# Fitting a helical minibinder to a nucleoplasmin-like domain

How can a small helical protein hold a surface that is partly oily, partly charged and partly loop? The target, a nucleoplasmin-like domain-containing protein from flowering plants (Mesangiospermae), presents strands that mix hydrophobic and polar side chains, followed by an acidic tail. Any polar group that a binder covers gives up water and needs a partner in return.

Target sequence: MEFWGLEVKPGGSVKCAPGDDYIVHLSQAALGESKKAGDNAIMYVKVGDQKLAIGTLSADKYPQIQFDLVFEKEFELSHTSKAASVFFSGYKVLQPAEGDEYP

Starting binder, 94 residues: GDEELERLLDELDRMAREEARAEGVDEEVFEAFAGQQRRRMRAILEVQLRRLRRRPGLGEAEIERRLRGAFLYLAEDFIDMLLAQAKALQAARQ

Structure prediction before any mutation:
């Protein structure tokens, strides 16, 4: 099990692929520094053709949100802040192929 | 099934608490991370449980044996991670 994390810059998006025999546990997101008072970031995840809002960060009240989201396939993270990055983190975990057992 | 998952999560809590005590982690600090550790292990094991249930020919006993195998593989890493976080918080309070 290893640390996993990435930065999504203002207005940006990042694709992440766990890889064969791995899953990613997305554990938290934090809003980076912003010069915009009252800045908000609506966070989205896209899996296949489906894009879903997963939460809203705010500089004033909720600069960090915890998740328990698990991804077995490629996913794409994005957010709506044009003034700050959002830092996503969690861990990458072994999930053996079907028919195989854990070591 | 779901009952075995809860038993494994209870076992994780017990194992982590015993190791935290052995390493001098304050109970209050341990409790700050115990809930999140349990939720994270549940999320991972639920993925494995769903994959096992989709396989034809696996009986409940075999599904539970394999789920326990996944738990045993992951448990030490989860406990180590909790202890690292707890020790960092204790150090920061000084």

All structures and outcomes here are computed predictions, untested by experiment. Each step mutates the best design so far, called the reference, and is compared with it.

## The helices and the strand surface

What happens with R to W at position 39, in the binder's helix 2? The design ranks far lower. R39 forms a salt bridge with the target's D68, which neutral, bulky tryptophan cannot reproduce, and the variant has no reliable placement on the target.

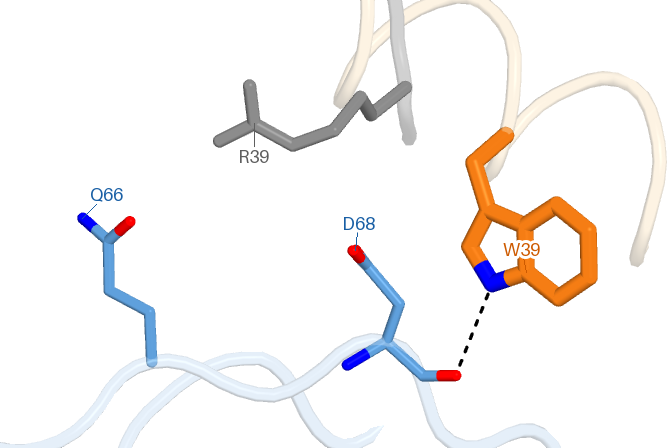
R to W at position 39, with the old side chain gray, the new one orange, and target residues Q66 and D68 blue. The close-ups each come from a single predicted structure, whose polar contacts are dashed; some don't hold up in repeat predictions, and the text doesn't count them.

How does the binder fare with Q to N at position 48, R to Q at 55, G to Y at 69 and M to Y at 81? It scores below the reference. In helix 2, Q48 hydrogen bonds to target Q95, and in helix 3, M81 rests against target M1 and Y91, while the binder's R55 and G69 only graze the tail. The variant's binding mode is uncertain, and no single mutation can be blamed.

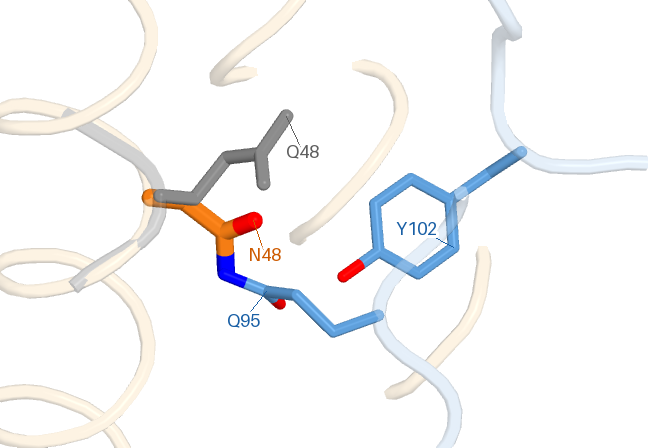
Q to N at position 48, overlaid on the reference pose, with target Q95 and Y102.

What about L to M at position 45, in helix 2? This is predicted to be helpful and becomes the reference. Neither side chain touches the target steadily, so direct contact does not explain the gain. Nearby, binder I44 and V47 pick up contacts with target Q95, and binder R51 gains a salt bridge to target E72, perhaps because the helix settles differently.

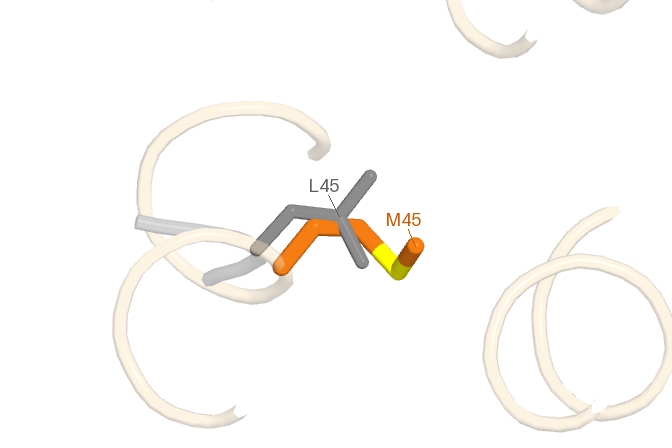
L to M at position 45, with no target residue near enough to draw.

What follows from R to A at position 40, in the same helix? The calculation strongly disfavors it. R40 lies against target H25 and Y91, and the variant cannot be placed with confidence. In these surroundings, the long side chain probably supplies contact that nothing else replaces.

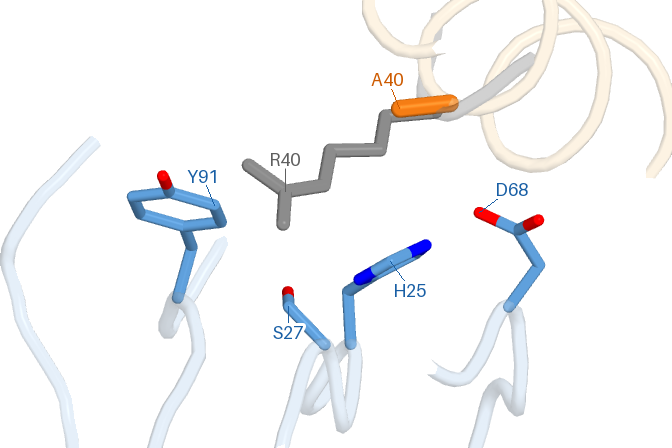
R to A at position 40, overlaid on the reference pose, with target H25, S27, D68 and Y91.

And R to L at position 39? The predicted effect is negative. Leucine suits a helix but cannot take over the salt bridge to target D68, and the modelled complex becomes uncertain. Since tryptophan also loses, this spot seems to prefer a charged or polar group.

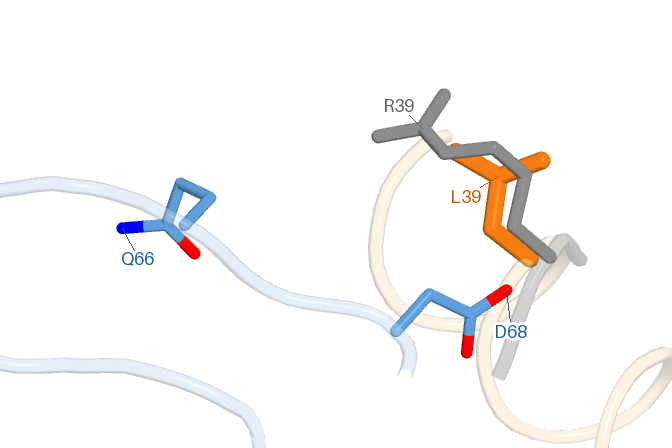
R to L at position 39, beside target Q66 and D68.

## Around the acidic tail

Does R to K at position 55, in the loop between helices 2 and 3, make a difference? It is predicted to be harmless, ranking about level, and R55 stays. Both cations pair with target D100 and hydrogen bond to the backbone of target E98, so they appear interchangeable here.

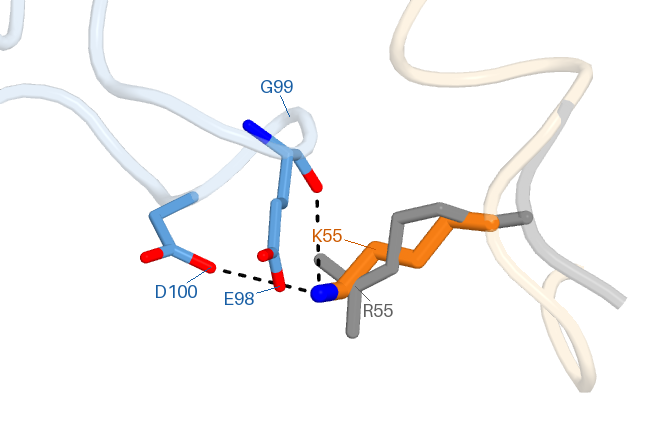
R to K at position 55, with target E98, G99 and D100.

What does R to H at position 51, late in helix 2, do? The variant scores far below the reference. R51 links a strand to the tail, pairing with target E72 while hydrogen bonding to the backbone of target Q95 and P96. Histidine, shorter and mostly neutral, probably cannot do both, and no dependable pose emerges.

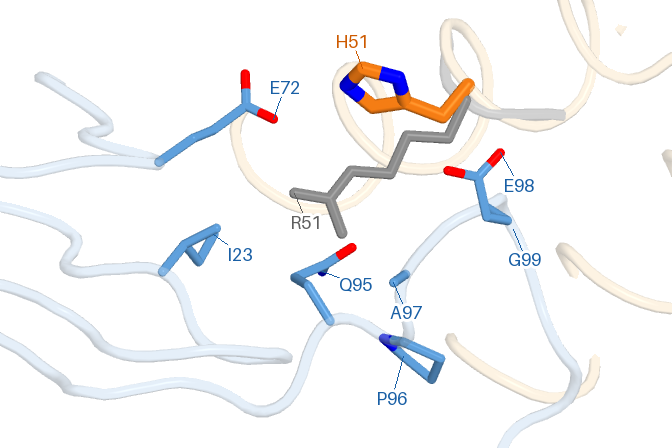
R to H at position 51, overlaid on the reference pose, with target residues including E72, Q95 and P96.

Where does Q to Y at position 48 rank? It ranks higher and is carried forward. Q48 touches target Y102 and hydrogen bonds to the backbone of target D100, whereas tyrosine lies against both Q95 and Y102 of the target. Its broad ring may outweigh the tail contacts that binder L52 and R55 lose.

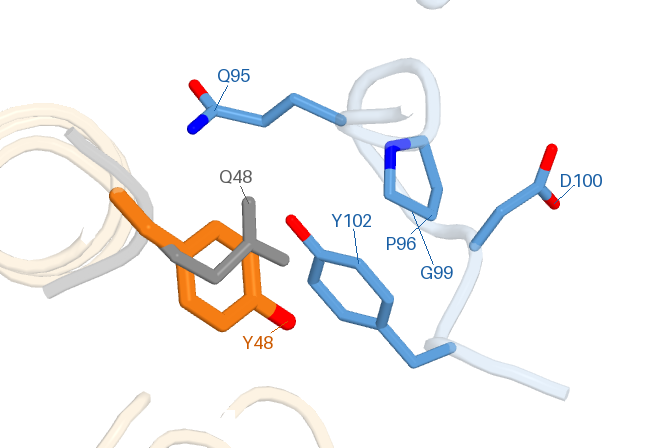
Q to Y at position 48, with target Q95, P96, G99, D100 and Y102.

How about R to H at position 55? The predicted effect is strongly negative. R55 now merely leans on target E98, yet with histidine the binder has no trustworthy placement. A positive charge near the acidic tail may matter even without a steady salt bridge.

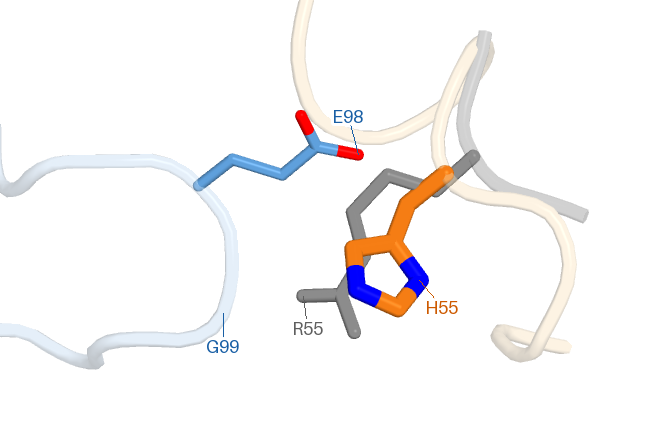
R to H at position 55, overlaid on the reference pose, with target E98 and G99.

At the other end of helix 2, what comes of Q to R at position 36? The ranking is essentially unchanged, and Q36 remains. A hydrogen bond to target Q66 gives way to a glancing touch, suggesting that little depends on that bond.

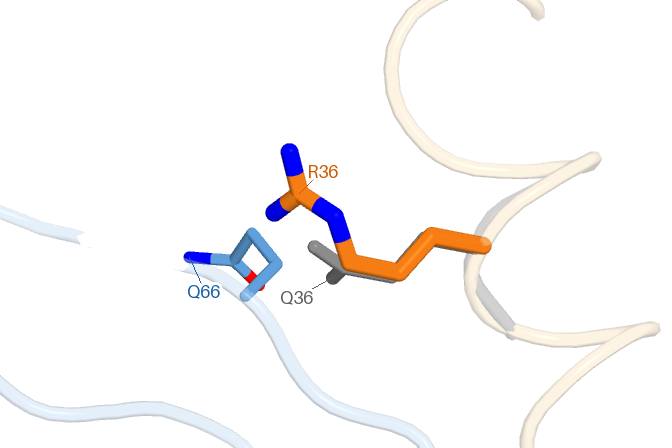
Q to R at position 36, beside target Q66.

With Y48 in place, what does R to K at position 55 do? This time the calculation favors it, and it joins the reference. Where arginine only rests on target E98, lysine hydrogen bonds to its backbone, touches target G99 and restores the salt bridge to target D100. Binder Y48 also gains tail contacts. Only position 48 differs from the earlier attempt, so the value of lysine appears to depend on that residue.

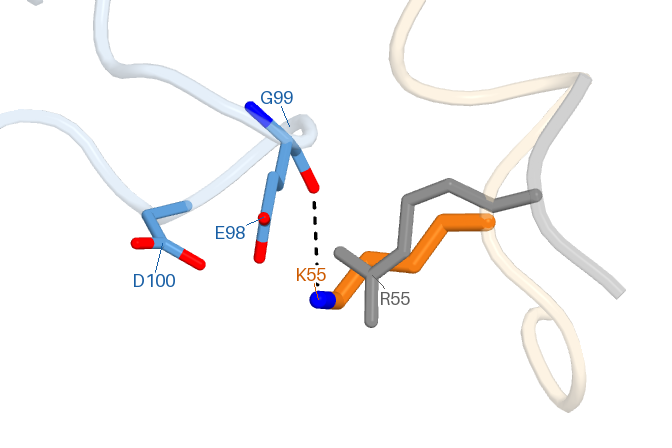
R to K at position 55, near target E98, G99 and D100.

What is the effect of R to Q at position 66, in helix 3? It is predicted to be very harmful. R66 forms a salt bridge with target E101 and a hydrogen bond to the backbone of target G99. Glutamine leaves the pose in doubt, plausibly because it lacks both the charge and the reach.

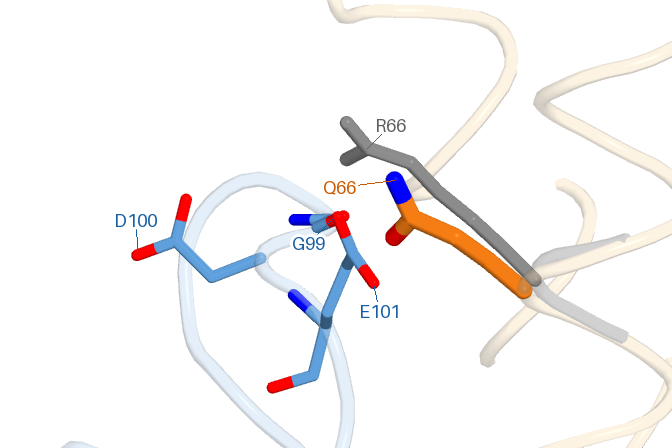
R to Q at position 66, overlaid on the reference pose, with target G99, D100 and E101.

## Across the face of helices 2 and 3

What if R to K at position 40 comes with L to V at 52, K to Q at 55 and A to G at 70? The combination ranks far lower. R40 by now hydrogen bonds to target Q66 and Y91, while binder L52, K55 and A70 meet target G99, D100 and Y102, respectively. Every replacement is shorter, but with no credible pose and several changes, the cause stays open.

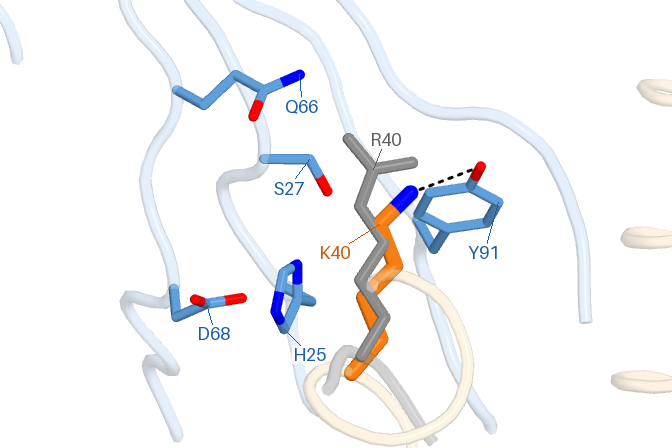
R to K at position 40, with target H25, S27, Q66, D68 and Y91.

How do R to A at position 40, Y to Q at 48, E to R at 76 and M to F at 81 fare together? They are strongly disfavored. The set removes the arginine beside target H25 and Y91, takes the tyrosine ring from the tail, and alters a contact with target M1. Binder E76 has no steady partner to lose. The new arrangement is uncertain, and the effects cannot be separated.

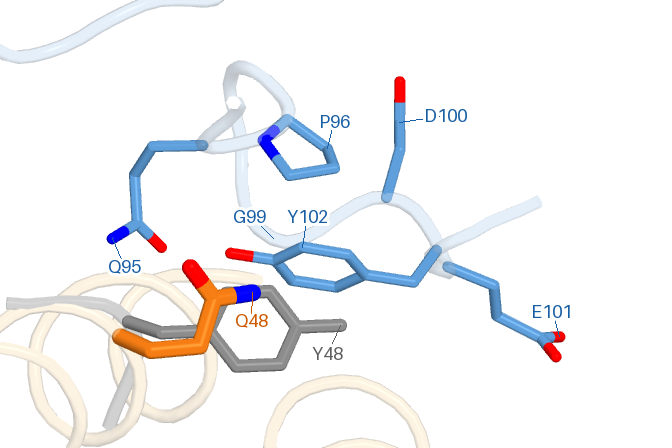
Y to Q at position 48, overlaid on the reference pose, with target residues including Q95, G99, D100 and Y102.

And R to A at position 40 with G to R at 69, L to Q at 74 and F to M at 78? This set scores above the reference and replaces it. A40 still touches target H25 and Y91, although arginine's hydrogen bonds are gone, as is the salt bridge from binder R39 to target D68.

In helix 3, two faint contacts become firmer: R69 hydrogen bonds to the backbone of target Y102, and Q74 fits against target M1, V93 and Y102. Binder M78 keeps the contact with target M1 and adds Y91. These changes apparently compensate for an alanine that was costly alone, though none can be credited individually.

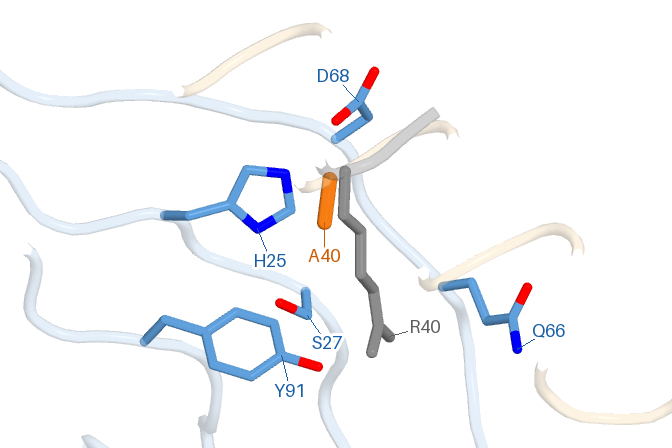
R to A at position 40, among target H25, S27, Q66, D68 and Y91.

What does A to S at position 43, in helix 2, bring? The predicted effect is positive, and serine is kept. Alanine only brushes target H25, D68 and V70, whereas the new hydroxyl hydrogen bonds to D68. It likely helps by giving that carboxylate a partner after its separation from binder R39.

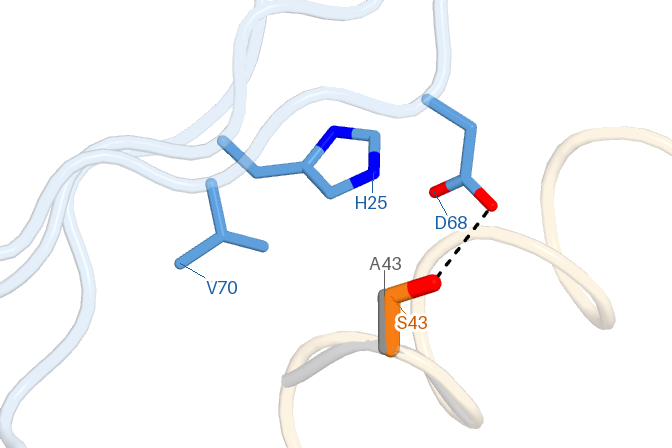
A to S at position 43, with target H25, D68 and V70.

How does R to E at position 66 turn out? It scores far below the reference and is dropped. R66 hydrogen bonds to the backbone of target G99 and lies along target E101, while glutamate puts a negative charge beside that acid. Binder Y48 also loses its hold on target G99 and D100. Repulsion probably displaces the tail, and contacts gained elsewhere do not make up for it.

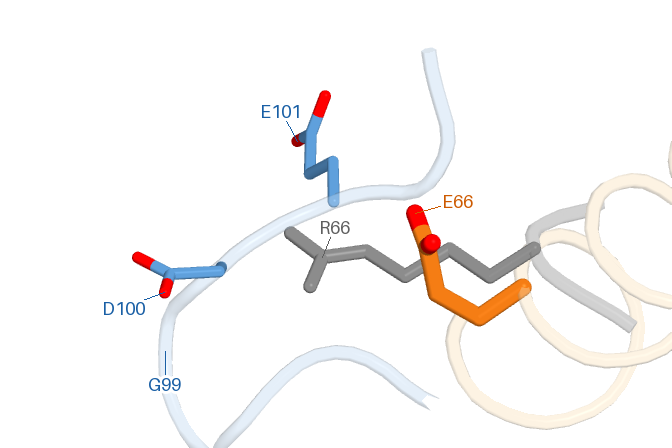
R to E at position 66, with target G99, D100 and E101.

## The whole interface

The best design carries A40, S43, M45, Y48, K55, R69, Q74 and M78. It ranks far higher than the start, and its interface is predicted with confidence.

Final sequence: GDEELERLLDELDRMAREEARAEGVDEEVFEAFAGQQRRAMRSIMEVYLRRLRRKPGLGEAEIERRLRRAFLYQAEDMIDMLLAQAKALQAARQ

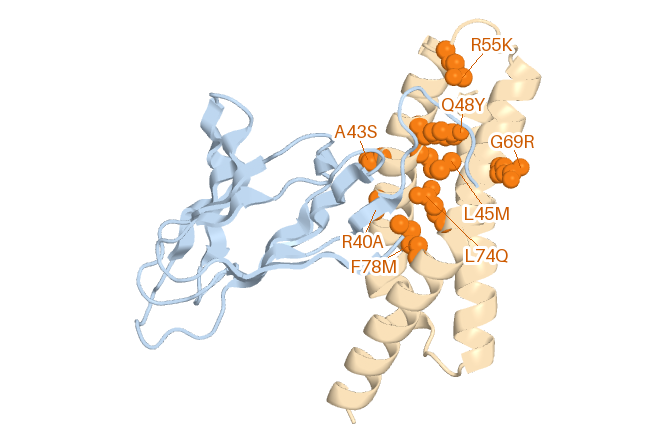
The final complex, with the target pale blue, the binder pale orange, and side chains that differ from the start as orange spheres.

So what does this target want? Along its acidic tail and neighboring E72, the predictions favor long cations that can also hydrogen bond to backbone: R51, K55 and R66 of the binder. They favor tyrosine at binder position 48, against target Y102, and lysine outranks arginine at 55 once that ring is present.

Over the strands, they favor a small hydrogen bond donor at binder position 43, facing target D68, and arginine over hydrophobic residues at 39. In the model, binder I44, V47, M78 and M81 cover the nonpolar surface formed by target M1, I23, V70, Y91 and V93. Methionine at binder position 45 seems to help indirectly.

The predictions argue against histidine at binder positions 51 and 55, and against removing or reversing the charge at 66. They also disfavor trimming position 40 to alanine on its own, accepting it only together with the changes at 69, 74 and 78.